# Reading a nanobody's interface with a Thermotoga HMA domain

The starting design is a 119-residue nanobody that sits against the beta strands of an HMA domain-containing protein from Thermotoga, touching it with all three CDR loops.

Target sequence: MRRLNYFMLKGAKTEEDYKRVKEAIEKLDGVFKVDYEMAAEVVGVDYDDEKVSKEQIKSAVDSLGYTLII

Starting nanobody: EVQLVESGGGLVQAGGSLRLSCAASGFTVSDYLMGWYRQAPGKQRVVVAVIVFNGAAVYANSVKGRFTISRDNAKNTVYLQMNSLKPEDTAVYYCARWTVTDYYTGYSWGQGTQVTVSS

Predicted structure:
Amino acid sequence: MRRLNYFMLKGAKTEEDYKRVKEAIEKLDGVFKVDYEMAAEVVGVDYDDEKVSKEQIKSAVDSLGYTLII
Amino acid sequence: EVQLVESGGGLVQAGGSLRLSCAASGFTVSDYLMGWYRQAPGKQRVVVAVIVFNGAAVYANSVKGRFTISRDNAKNTVYLQMNSLKPEDTAVYYCARWTVTDYYTGYSWGQGTQVTVSS
């Protein structure tokens, strides 16, 4: 099923931090689009939940040293 | 059709309170990032507060402790409670929905409600 979820991102401060998070999530199979709103500390992810879970998305982000709140 | 209708703005003395309302139609507010933005004369529109689907909120530093964003899912309405208002809070306040799709990332905006804080 296709999902659009919004996640709070902790630990990221610069636009370069957010770009790293975006790129890491985009590499996961089943992700269609990732974008962010730094002022709101939020990442939006449009994905197929039969190919990737929100837990896998969180794991990819957390492994970079940030914290994605699911 | 997506619509966002703001209300509750007005003139208030410094130190006073206002509660803004954003009645939404065409979508469910709890499924999206919803927020309040403001634009002072001659300035860019900036974030005030956002609320995500799980109810967590983020605030601009200039309003922390004074403003509270909330929503009533039964009324499909988002609120901004503004306390301890200052003249620098004077602006047009906009309700917004943020979304990401494979076609675009963007905001849907209301028409805005004027808040004027006199000293």

Residues are numbered sequentially along each chain, with no antibody scheme. The binder's Tyr32, Leu33, Phe53 and Trp98 gather around the target's Tyr6. CDR2 also covers target Met8 and Ala40, while CDR3 reaches the charged target residues Arg2, Lys33, Asp35 and Glu37. All structures and outcomes here come from comparing computer predictions, and none is measured. Each variant is built on the best design so far, the incumbent, and judged against it.

1. What do serine in place of Val50 and asparagine in place of Val58 do in CDR2? The prediction is about level, so the starting design stays. Asn58 rests against target Met8 and hydrogen-bonds to Lys10, Glu41 and the backbone of Ala40, but the small Ser50 gives up valine's packing on that alanine. A gain and a loss may be cancelling out.

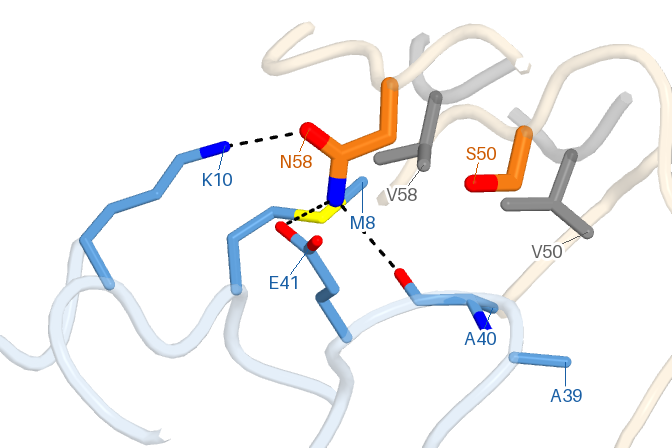
Serine for Val50 and asparagine for Val58, with old side chains gray, new ones orange, and target Met8, Lys10, Ala40 and Glu41 blue. Throughout, dashed lines are the polar contacts of just the one model drawn; a bond that most other predictions lack is treated as absent in the text.

2. How does tryptophan fare in place of Thr105 in CDR3? This variant is a poorer predicted binder. Threonine lies against target Asp35 and hydrogen-bonds to it. A bulky indole may not fit there, but the variant cannot be placed reliably on the target, so its contacts are unknown.

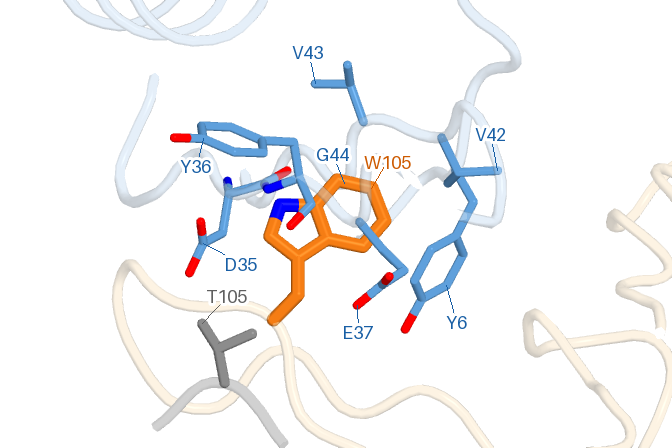
Tryptophan for Thr105, laid onto the incumbent's pose near target Asp35, Tyr36 and Glu37.

3. What about proline in place of Thr99, also in CDR3? The predicted effect is negative. Thr99 only grazes target Leu4 and Tyr6, and the variant has no trustworthy pose, so contacts cannot explain the result. Proline restricts the backbone and removes an amide hydrogen, which could distort the loop.

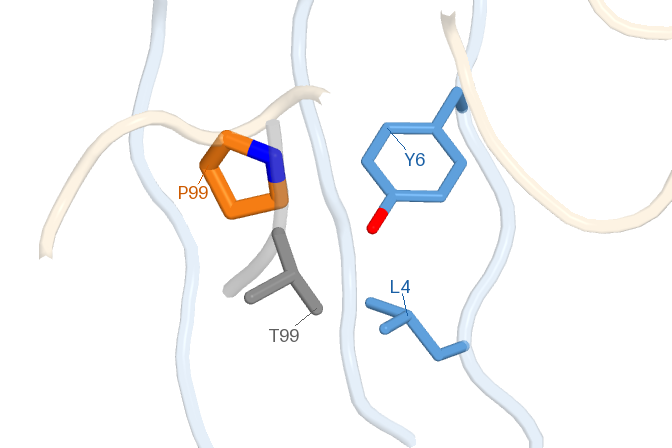
Proline for Thr99, superimposed on the incumbent's pose beside target Leu4 and Tyr6.

4. What happens with glutamine in place of Phe53 and asparagine in place of Val58? The variant is predicted to bind far more tightly and becomes the incumbent. Phe53 simply leaned on target Tyr6, whereas Gln53 also touches Asn5 and hydrogen-bonds to the backbone of Leu4 and Tyr6. Further along CDR2, Asn58 trades packing on target Ala40 for a bond to its backbone and contact with Met8. Amide side chains make good partners for exposed backbone, which probably helps, though neither mutation can be credited alone.

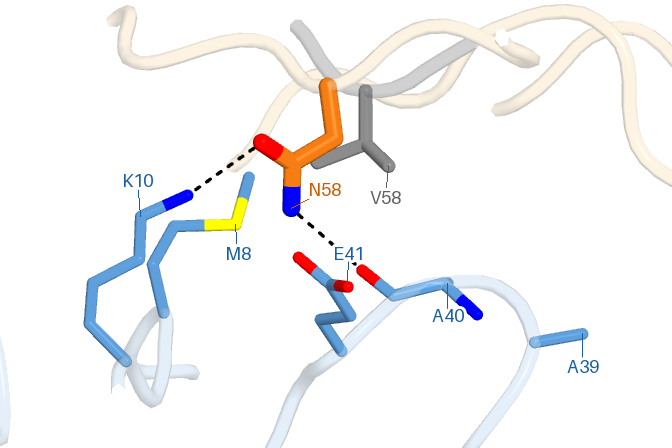
Asparagine for Val58, with target Met8, Lys10, Ala40 and Glu41.

5. How does CDR2 take tyrosine in place of Val50? It comes out behind in the prediction. Tyrosine keeps valine's contact with target Ala40 and adds a hydrogen bond to its backbone, so the contacts do not account for the loss. The large ring may be awkward to accommodate.

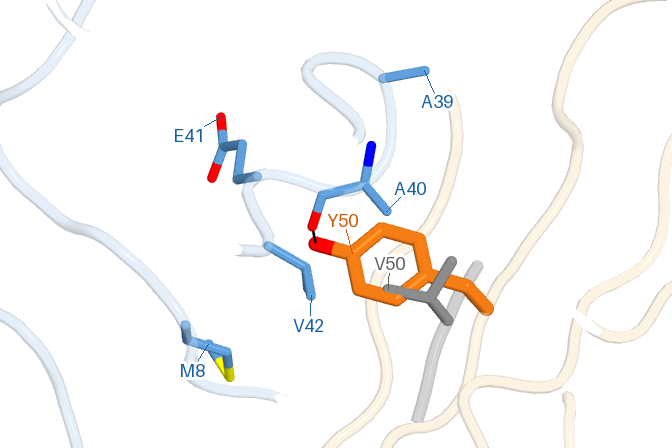
Tyrosine for Val50, near target Met8, Ala40 and Val42.

6. What follows from threonine in place of Gln53 in CDR2 and leucine in place of Trp98 in CDR3? Predicted binding is much weaker. Thr53 still touches target Tyr6 but loses glutamine's bonds to the backbone. Leu98 also holds on to Tyr6, yet no longer reaches target Asp35, Tyr36 or Glu37, and the binder's Tyr32 slips off Tyr6. Either shortened side chain could be responsible, or both.

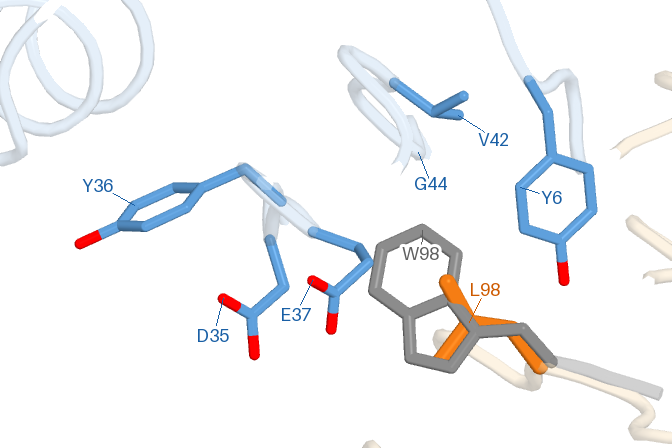
Leucine for Trp98, facing target Tyr6, Asp35, Tyr36 and Glu37.

7. What does phenylalanine in place of Trp98 do by itself? The mutation is predicted to be harmful. Phenylalanine preserves the packing and backbone hydrogen bond with target Tyr6 but loses Asp35, Tyr36 and Glu37. An aromatic ring alone seems insufficient, and tryptophan's reach across the strands probably matters.

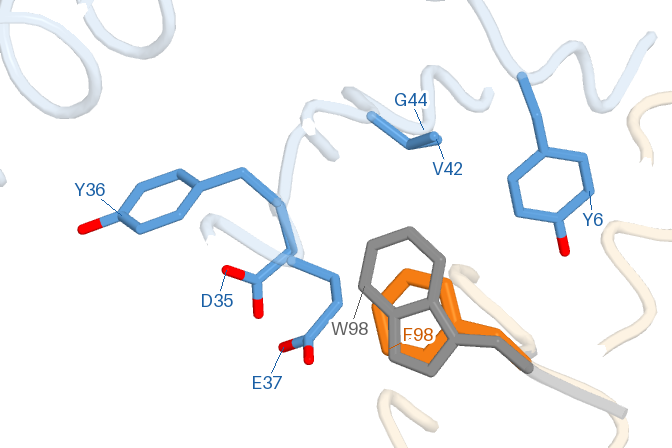
Phenylalanine for Trp98, among target Tyr6, Asp35, Tyr36 and Glu37.

8. And methionine in place of Leu33, in CDR1? This is a better predicted binder, and it takes over as incumbent. Both side chains sit against target Tyr6 and Val42, so no new partner explains the gain. Flexible, unbranched methionine may settle more snugly onto the same hydrophobic patch.

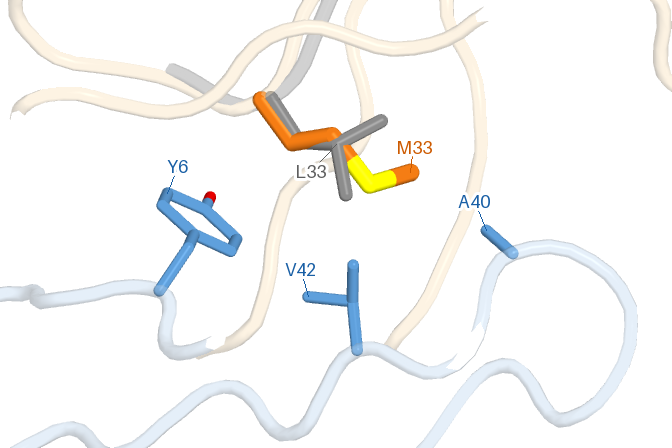
Methionine for Leu33, beside target Tyr6, Ala40 and Val42.

9. What comes of threonine in place of Tyr32 and valine in place of Asn58? The pair falls far behind in the prediction. In CDR1, Tyr32 covered target Leu4 and Tyr6, while threonine only brushes Tyr6. In CDR2, valine keeps contact with target Met8 but has no polar group to bond to the Ala40 backbone. Both losses plausibly count, in unknown shares.

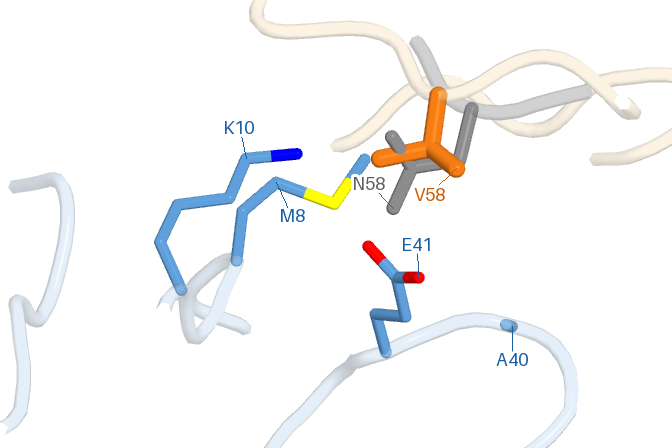
Valine for Asn58, with target Met8, Lys10, Ala40 and Glu41.

10. How do histidines in place of both Trp98 and Val100 affect the design? The predicted effect is strongly negative. His98 retains only Tyr6 from tryptophan's broad footprint on the target. His100 takes over the backbone bond to Tyr6 but loses valine's contacts with target Lys33, Asp35 and Gly44, and the binder's Tyr32 and Val52 lose packing too. These polar rings appear to cover the strands poorly.

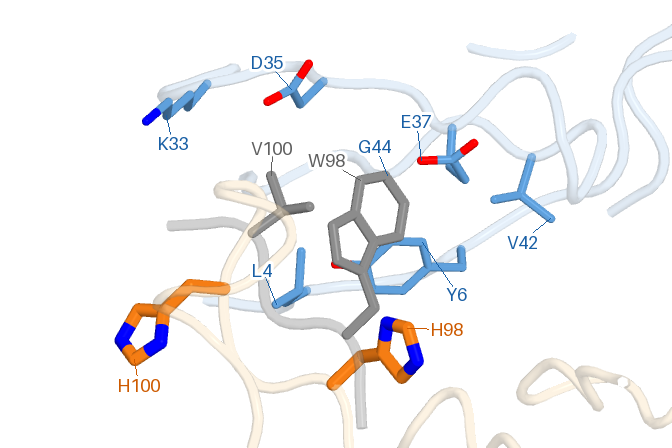
Histidines for Trp98 and Val100, near target Tyr6, Lys33, Asp35, Glu37 and Gly44.

11. What about arginine in place of Trp98? It is predicted to be harmless but no real help, so tryptophan stays. Arg98 still lies against target Tyr6 and forms a salt bridge with Asp35, while giving up tryptophan's other contacts. The binder's Tyr32 and Val52 lose packing, but its Tyr37 and Thr101 gain hydrogen bonds to target Glu37 and Lys33, respectively. A long, positive side chain beside an acidic patch may recover through polar contacts what it loses in packing.

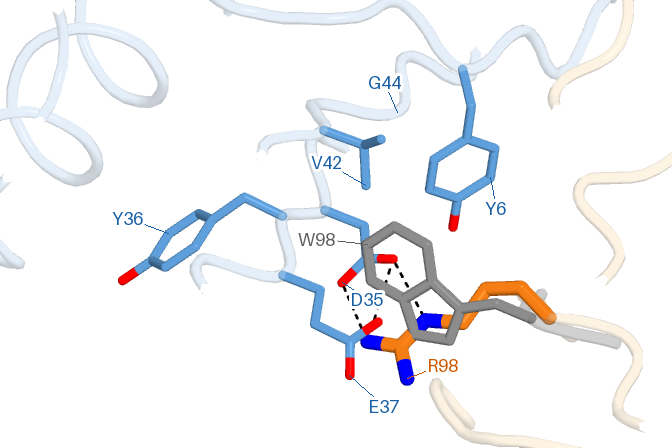
Arginine for Trp98, facing target Tyr6, Asp35 and Glu37.

12. What does arginine do in place of Thr105? The variant is predicted to bind more weakly. Arginine keeps threonine's contact with target Asp35 and adds a salt bridge. Elsewhere in CDR3, however, Val100 leaves target Gly44 and Asp102 loses its backbone bond to target Asp46. As may be true of tryptophan here, the extra bulk could unsettle the loop.

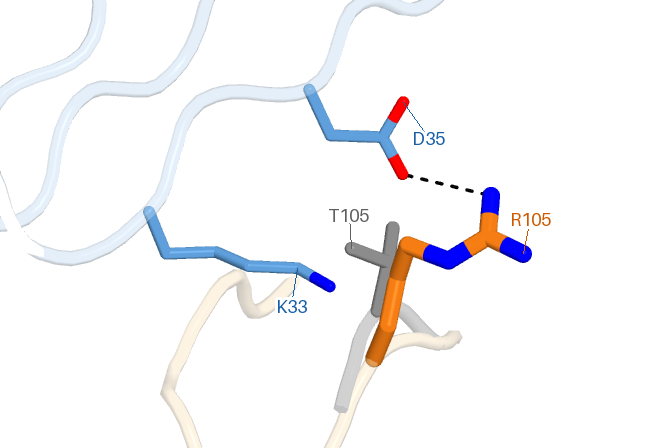
Arginine for Thr105, beside target Lys33 and Asp35.

13. How does CDR3 respond to leucine in place of Trp98 with arginine in place of Asp102? The result is a poorer predicted binder. Leucine again keeps only Tyr6 among tryptophan's target partners. Arg102 removes a like-charge pairing with target Asp46, but also the salt bridge to target Arg2. New contacts from the binder's Val100 and Thr101 apparently do not compensate, and arginine's own effect cannot be separated out.

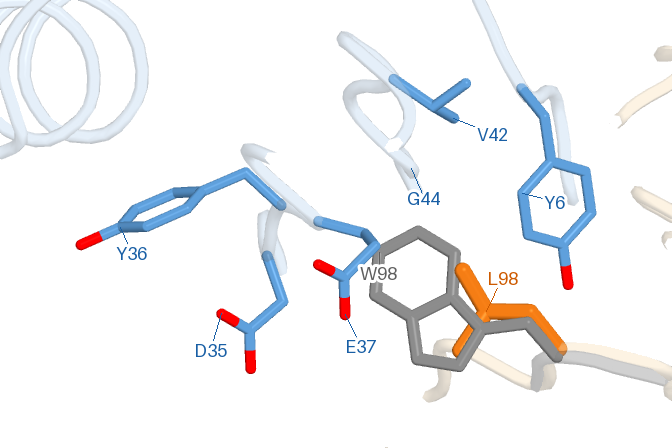
Leucine for Trp98, with target Tyr6, Asp35, Tyr36, Glu37 and Val42.

14. What is the effect of tryptophan in place of Asp31 in CDR1? Predicted binding is essentially unchanged, and the incumbent stands. Either residue merely skims target Leu4 and Tyr6. A large hydrophobic side chain presumably offers little where it has almost nothing to lie against.

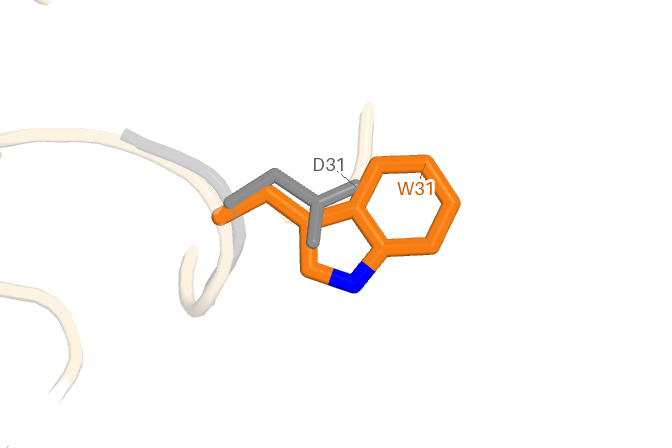
Tryptophan for Asp31, with no target residue near enough to draw.

15. Where do valine in place of Ala57 and proline in place of Tyr107 leave the design? It comes out far behind in the prediction. Position 57 in CDR2 hardly meets target Met8 either way. In CDR3, proline loses tyrosine's hydrogen bond to target Glu37 and finds no lasting contact. Although the binder's Thr105 gains a bond to target Lys33, its Val52 and Trp98 leave target Val42, and its Asp102 loses the bond to target Asp46. Proline reshaping the loop is the likelier cause, though it is not tested alone.

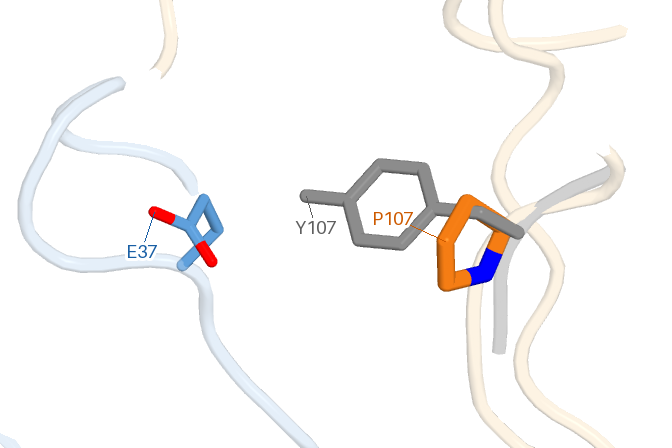
Proline for Tyr107, next to target Glu37.

16. What do serine in place of Asp102 and phenylalanine in place of Tyr107 do in CDR3? Together they are predicted to be helpful, and both are kept. Ser102 swaps the salt bridge with target Arg2 for a hydrogen bond and stops touching target Phe32. It retains the backbone bond to target Asp46 without holding a negative charge beside it, which may relieve repulsion. Phe107 rests on target Glu37 instead of bonding to it, while the binder's framework Tyr37 supplies a hydrogen bond there. The credit belongs to the pair.

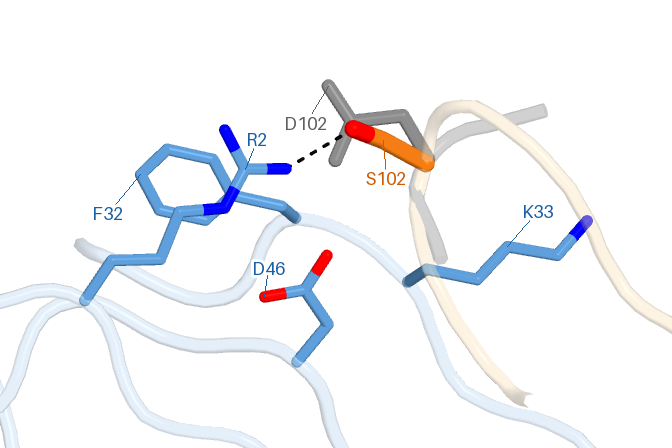
Serine for Asp102, among target Arg2, Phe32, Lys33 and Asp46.

That last variant is the best of the series and a far better predicted binder than the start. It carries Met33, Gln53, Asn58, Ser102 and Phe107, and its interface is modelled with confidence.

Final nanobody: EVQLVESGGGLVQAGGSLRLSCAASGFTVSDYMMGWYRQAPGKQRVVVAVIVQNGAANYANSVKGRFTISRDNAKNTVYLQMNSLKPEDTAVYYCARWTVTSYYTGFSWGQGTQVTVSS

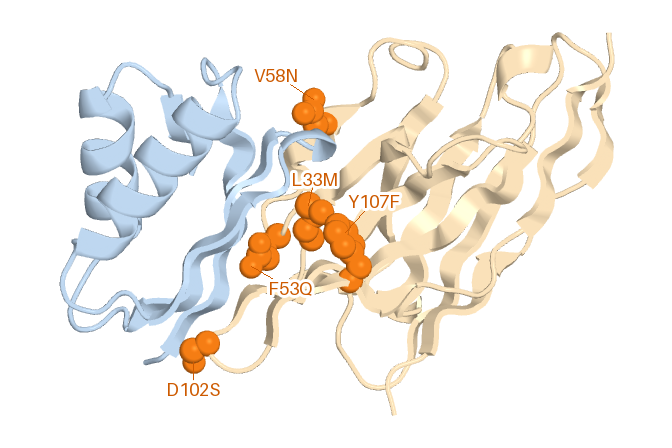
The final complex, with the target pale blue, the binder pale orange and side chains that differ from the start as orange spheres.

The predictions favor a binder that surrounds the target's Tyr6 and nearby Val42 with aromatic and hydrophobic side chains: Tyr32, Val52, Trp98 and methionine rather than leucine at 33. Binder position 98 seems to need enough reach to span target Tyr6 and Asp35, which tryptophan and arginine both have. In CDR2, the favored combination has amides at 53 and 58 bonding to the target's backbone, with a compact valine at 50. In CDR3, it has valine at 100, a small neutral polar residue at 102, threonine at 105 and an aromatic ring at 107 against target Glu37.

The predictions argue against shorter side chains at binder position 98, bulk at 50 or 105, and proline at 99 and probably 107. They also suggest judging each new hydrogen bond or salt bridge by how the whole interface fits, since a variant can gain one and still come out behind.